# A nanobody against a CsbD family protein

A phenylalanine on one helix is the landmark of this site on a CsbD family protein from Gammaproteobacteria. All structures and binding outcomes here came from computation, not experiment.

Target: MKLHQPQTHVSHTPLKHKKSWKDQVATAKFAWGLLTENELLKINGHHHKLAALIQQRYQISSEKAKKQVQYFFDNY

Starting nanobody, numbered sequentially: QVQLQESGGGLVQAGGSLRLSCAASGRISSMNRVGWYRQAPGKERELVATIILVEFEYYADSVRGRFTIARDNAKNTVYLQMNSLNPEDTAVYYCNALYYNLRTRRTSDYWGQGTQVTVSS

Predicted structure:
Amino acid sequence: MKLHQPQTHVSHTPLKHKKSWKDQVATAKFAWGLLTENELLKINGHHHKLAALIQQRYQISSEKAKKQVQYFFDNY
Amino acid sequence: QVQLQESGGGLVQAGGSLRLSCAASGRISSMNRVGWYRQAPGKERELVATIILVEFEYYADSVRGRFTIARDNAKNTVYLQMNSLNPEDTAVYYCNALYYNLRTRRTSDYWGQGTQVTVSS
Repeated sequence: MKLHQPQTHVSHTPLKHKKSWKDQVATAKFAWGLLTENELLKINGHHHKLAALIQQRYQISSEKAKKQVQYFFDNY
Repeated sequence: QVQLQESGGGLVQAGGSLRLSCAASGRISSMNRVGWYRQAPGKERELVATIILVEFEYYADSVRGRFTIARDNAKNTVYLQMNSLNPEDTAVYYCNALYYNLRTRRTSDYWGQGTQVTVSS
């Protein structure tokens, strides 16, 4: 049986239209007004880090934070 | 330019309810964030409730379970249903909507003039 490989949660796949995380930070800051620009820059596009920050700042469940993050990256 | 006008404030006894309305002159469905803030005398303006990214509701700890935010895109209106009011809820309540244009990267931040809510004991 072939061993399935562990998947890293860190993706560095470049955005096809030069849309980097730096380009999305403003949108994220305005969506999540309790987060600062400096905190968002440090996320560096990692979904799990953004979800953790949202969970902590907004005091919501990990599941709710992950849904918001997925929605953000799917639409913005 | 979007203009926001709050209504529904007033005087209410503790334990009572009020429903605030925020009518927008522009399309509220396009806003990245809509919400309600409040400011009591001598205090900083604080977030009460917001709808993030169209559908995700957030409430400050002090109002969670008592207040409900809703958006009616057909009526171009945002609501705040306030139940089980107590004197600490006394404040001017402000409607807020924020639009971020992904193409131009410009932000438009809209505020109403506020509506007074007074809760007597």

That phenylalanine, target F30, began against the binder's CDR3 residues L98, Y100 and T107, while binder R33 hydrogen-bonded to its backbone. CDR2 covered target A31, W32, Y58 and a helix carrying Q68 and Y71. Each design was compared with the template, the best sequence so far.

## F56A

F56A in CDR2 was predicted to be harmless. The phenylalanine had rested against target K67, Q68 and Y71, whereas alanine met I60 in a shifted pose. New hydrogen bonds to target Y76 and Q68 may have offset the lost packing. The template stayed.

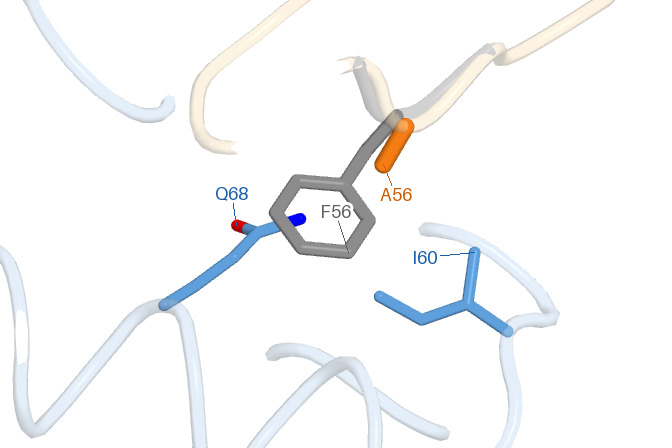
F56A near target I60 and Q68, with the old side chain gray, the new orange and target residues blue. Here and below, any dashes link polar atoms that lie close in one sampled model; a bond that most other predictions lack is treated as absent in the text.

## R33D

R33D in CDR1 weakened predicted binding, leaving no reliable pose. Arginine had hydrogen-bonded to the backbone of target F30, and a short, acidic aspartate probably could not replace that donor.

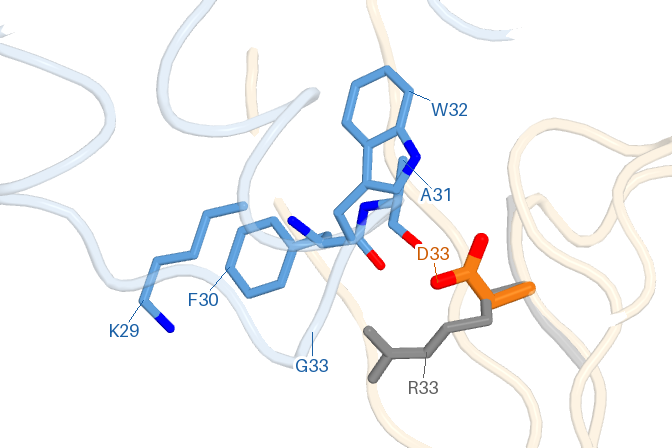
R33D near target F30 and its neighbors, overlaid on the earlier pose.

## I52H, L98I and L102I

Together, I52H, L98I and L102I were predicted to be harmful. Binder I52 had contacted target A31, W32 and Y58, while L98 had met F30 and L102 had met T27 and Y76. The variant could not be placed confidently, and no single mutation could be blamed.

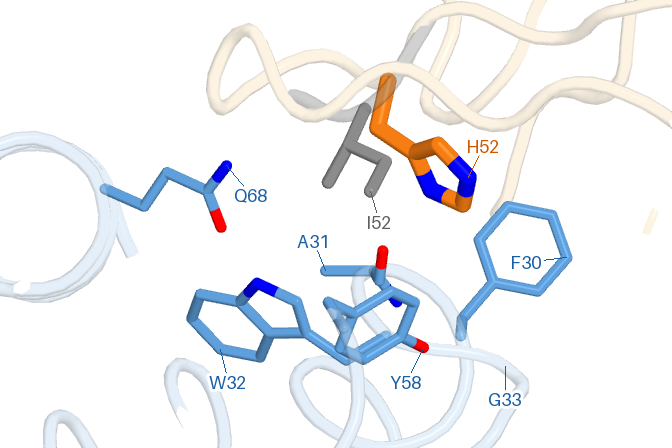
I52H near target A31, W32 and Y58.

## Y58W and L102I

Y58W with L102I was predicted to improve binding and became the template. Binder Y58 had touched target L34 and Y58. Tryptophan kept the latter contact and hydrogen-bonded to that residue's backbone, while binder L47 reached L34 in the altered pose. I102 only grazed target K19 and T27. The new bond may have helped, but neither mutation was isolated.

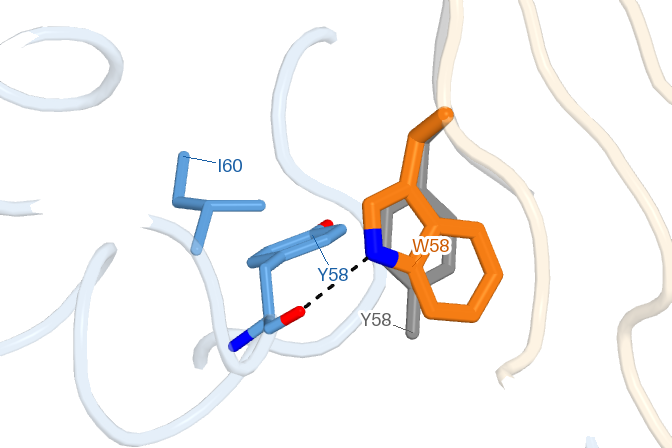
Y58W beside target Y58 and I60, with the old binder overlaid on the new pose.

## E55D

Predicted binding was stronger with E55D in CDR2, which was carried forward. Glutamate had lain against target Y71, whereas the shorter aspartate made no consistent contact and the binder moved. The contacts did not explain the gain.

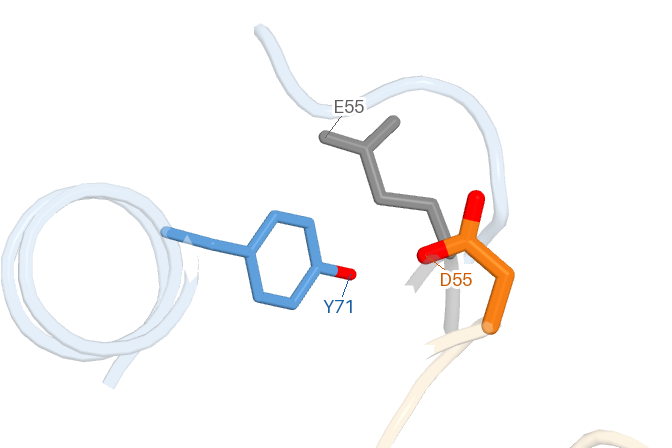
E55D near target Y71.

## N32K and L98R

N32K and L98R were jointly predicted to impair binding. Binder N32 had brushed target T27, F30 and A31, and lysine met Y76 instead. R98 retained leucine's contact with F30. Binder R33 lost its hydrogen bond to the F30 backbone, possibly explaining the decline.

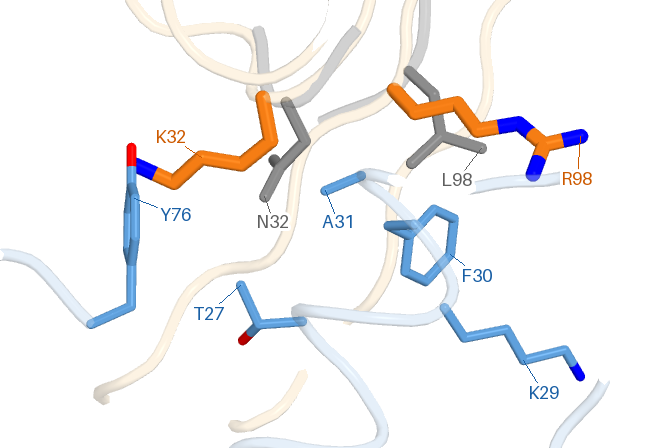
N32K and L98R near target F30 and Y76.

## F56W and L98R

Combining F56W with L98R was predicted to be severely damaging. Both mutations lengthened side chains at existing contacts, one with target K67, Q68 and Y71 and the other with F30. No dependable pose emerged to show what had changed.

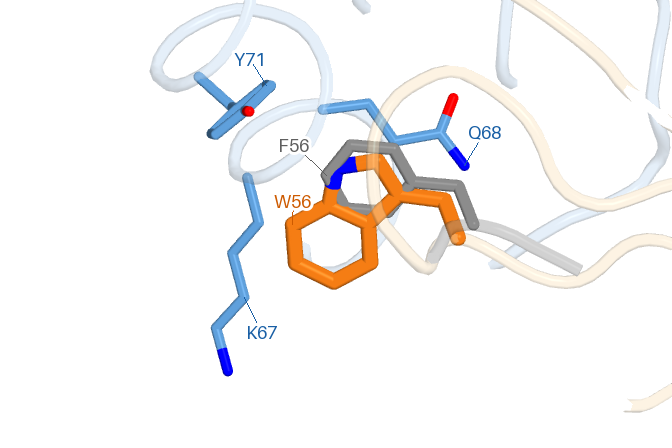
F56W near target K67, Q68 and Y71.

## F56W

F56W alone was predicted to destabilize the complex. The larger ring kept target Q68 and Y71 and exchanged K67 for W32, but the pose moved and binder L53 lost target F72. In this template, the extra bulk seemed to come at a neighbor's expense.

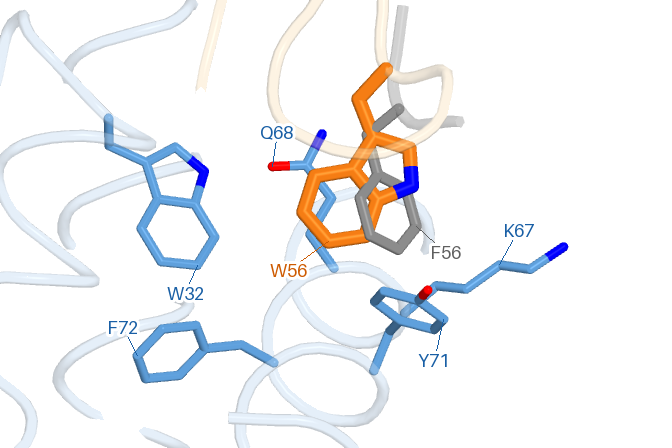
F56W among target W32, Q68, Y71 and F72.

## I52V

With I52V, predicted binding was far weaker and no convincing pose remained. Isoleucine had reached target A31, W32 and Y58. Valine is one carbon smaller, and this template may have depended on that reach.

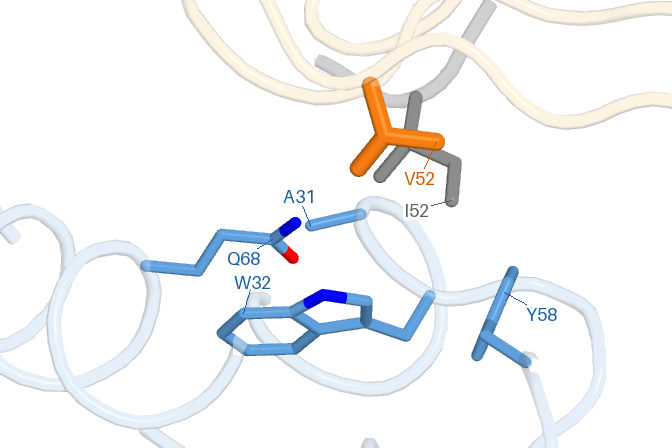
I52V near target A31, W32 and Y58.

## W58F and I102Q

W58F with I102Q was predicted to be tolerated, without displacing the template. Phenylalanine, lacking tryptophan's ring NH, lost the hydrogen bond to target Y58 but touched both Y58 and L34. Q102 replaced glancing contacts with hydrogen bonds to target T27 and the Y76 backbone. Loss and gain may have cancelled.

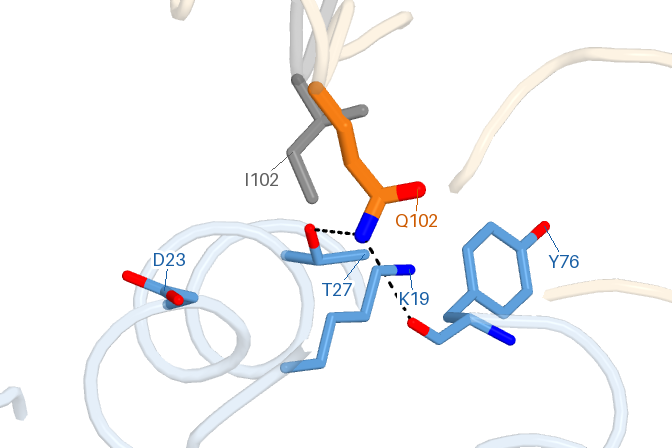
I102Q near target D23, T27 and Y76.

## V34D, I52V and R105K

V34D, I52V and R105K were together predicted to be advantageous, and all were retained. Binder position 34 made no lasting target contact before or after. V52 kept only target A31, and K105 traded arginine's salt bridge with D23 for contact with A26.

The binder settled differently: its L53 left target A31, W32 and F72, its M31 reached F30 and Y76, and its R33 bonded to the K29 backbone. This arrangement may have accommodated the valine that had been so costly alone.

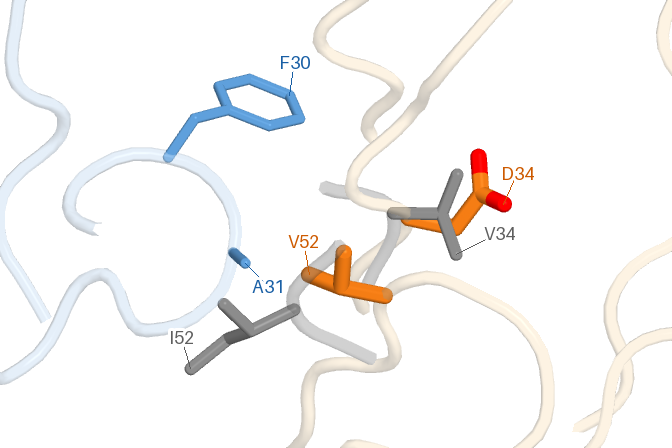
I52V and V34D near target F30 and A31, with the old binder overlaid on the new pose.

## N32F

N32F in CDR1 was predicted to be very harmful. Asparagine had only skimmed target F30, and the variant had no trustworthy pose. A rigid aromatic ring may not have fitted there.

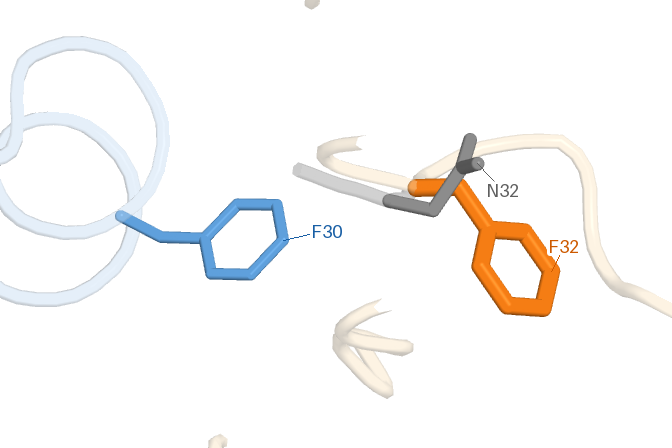
N32F near target F30.

## F56W

On this template, F56W was predicted to stabilize the complex and was kept. Phenylalanine now lay against target A31, W32 and Q68, and tryptophan added Y71. Binder D55 and K105 gained hydrogen bonds involving target K64 and D23, although R33 lost K29 and L53 lost Y76. The earlier rearrangement had perhaps made room for the larger ring.

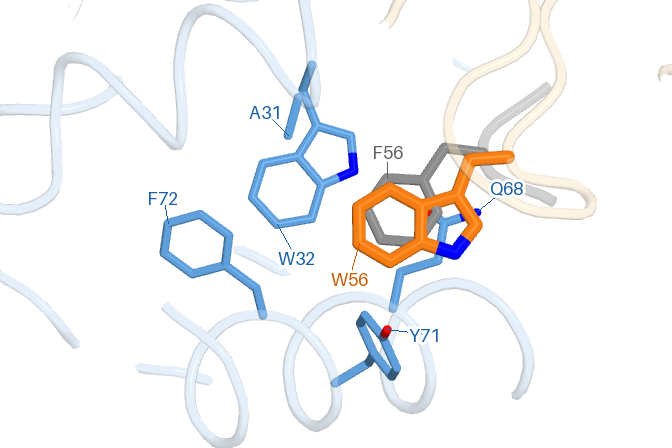
F56W among target A31, W32, Q68 and Y71.

## N32G, L98G and Y100A

Predicted binding was weaker with N32G, L98G and Y100A. G32 remained marginal, and G98 lost most of leucine's contact with target F30. A100 still met F30 but gave up tyrosine's packing and hydrogen bonds with target T27. Stripping side chains from this helix face probably cost both coverage and polar pairing.

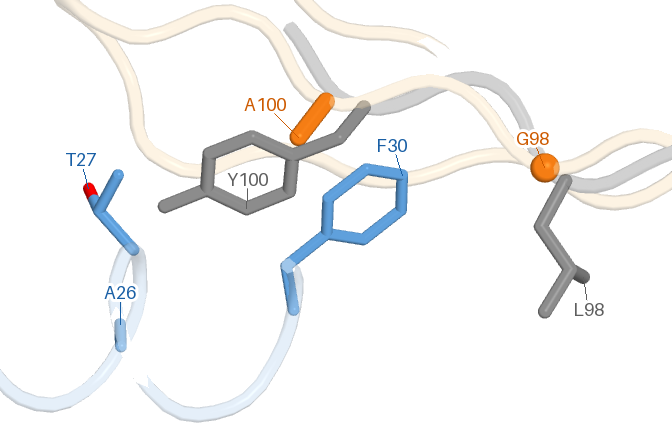
Y100A and L98G near target A26, T27 and F30.

## I28D, N32K and L98R

The set I28D, N32K and L98R was predicted to be helpful and became the template. Binder position 28 stayed without persistent contacts, K32 brushed target F30 as asparagine had, and R98 lay against F30 like leucine. These contacts did not explain the improvement. The last two mutations had been unfavorable earlier, but both the template and position 28 now differed.

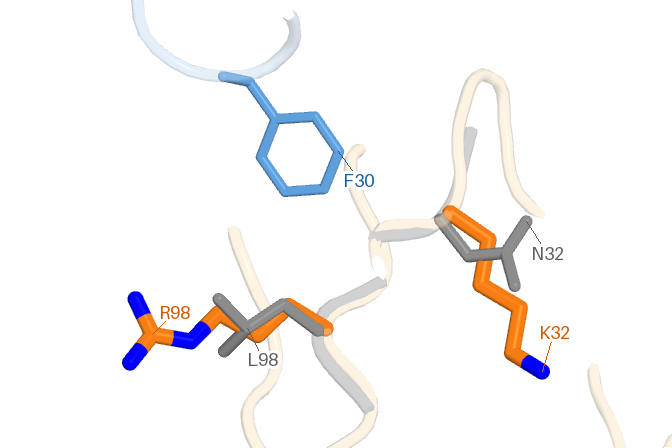
L98R and N32K near target F30.

## R33F and W56A

R33F with W56A was predicted to impair binding greatly. F33 still touched target F30 but could not form arginine's backbone hydrogen bond. A56 only grazed Q68, abandoning target A31, W32 and Y71. Binder L53 and V54 picked up those residues, apparently without making up the loss. Alanine had been tolerated at position 56 before, but in another setting with R33 intact.

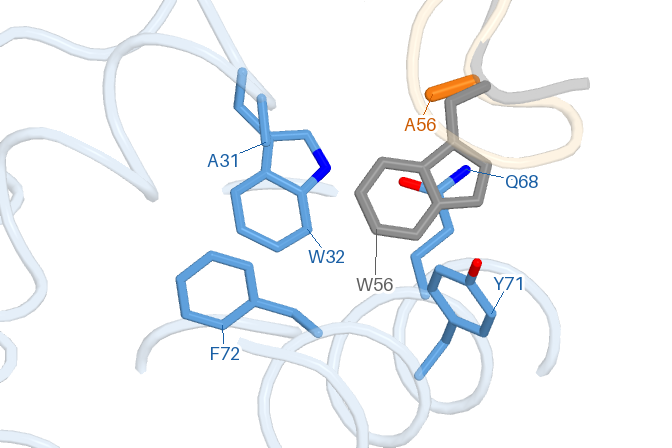
W56A near target A31, W32, Q68 and Y71.

## D55Y, W56I and Y100L

D55Y, W56I and Y100L made predicted binding much weaker. The backbone hydrogen bond from binder position 55 moved from target K64 to Q68, and I56 lost Y71. L100 kept target T27 and F30 but lost A26 and the hydrogen bonds to T27. Binder M31 and K105 gained T27 contacts, which seemingly could not compensate for the two missing rings.

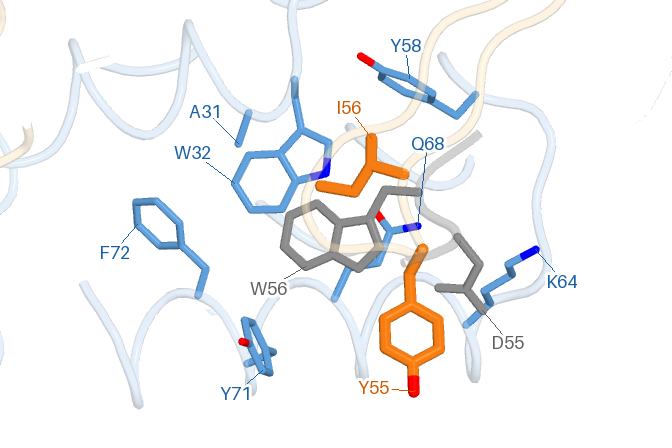
W56I and D55Y near target K64, Q68 and Y71.

## What this target wants

The best design was the template completed by I28D, N32K and L98R. It also carried V34D, I52V, E55D, F56W, Y58W, L102I and R105K. Its modelled interface was confident, and its predicted binding was far stronger than the starting nanobody's.

Final sequence: QVQLQESGGGLVQAGGSLRLSCAASGRDSSMKRDGWYRQAPGKERELVATIVLVDWEWYADSVRGRFTIARDNAKNTVYLQMNSLNPEDTAVYYCNARYYNIRTKRTSDYWGQGTQVTVSS

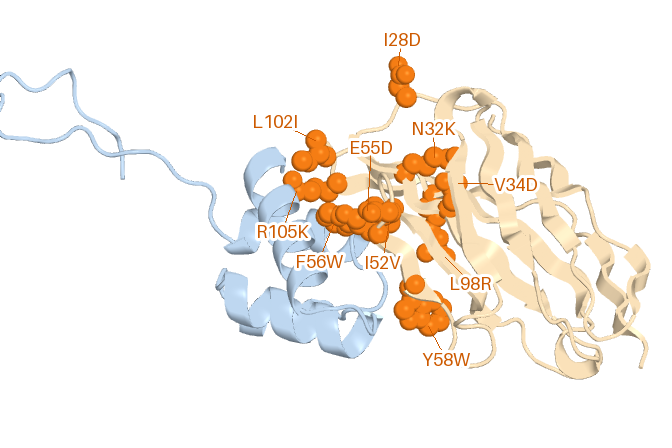
The final complex, with the target pale blue, the binder pale orange and mutated side chains as orange spheres.

The predictions favored surrounding target F30 with substantial side chains, here binder M31, R33, R98, Y100 and T107. Arginine at binder position 33 supplied a hydrogen bond to the F30 backbone, and tyrosine at 100 combined packing with hydrogen bonds to target T27. Every design replacing either fared worse, although only R33 was tested alone.

In CDR2, they favored aspartate at 55, an aromatic at 58 against target L34 and Y58, and, in the later pose, tryptophan at 56 spanning target A31, W32, Q68 and Y71. The salt bridge to target D23 appeared dispensable.

They argued against an acid at binder position 33, phenylalanine at 32 and trimming several side chains around F30. They also cautioned against moving I52V, F56W or the N32K and L98R pair into another template unchecked, since each appeared in both better and worse designs.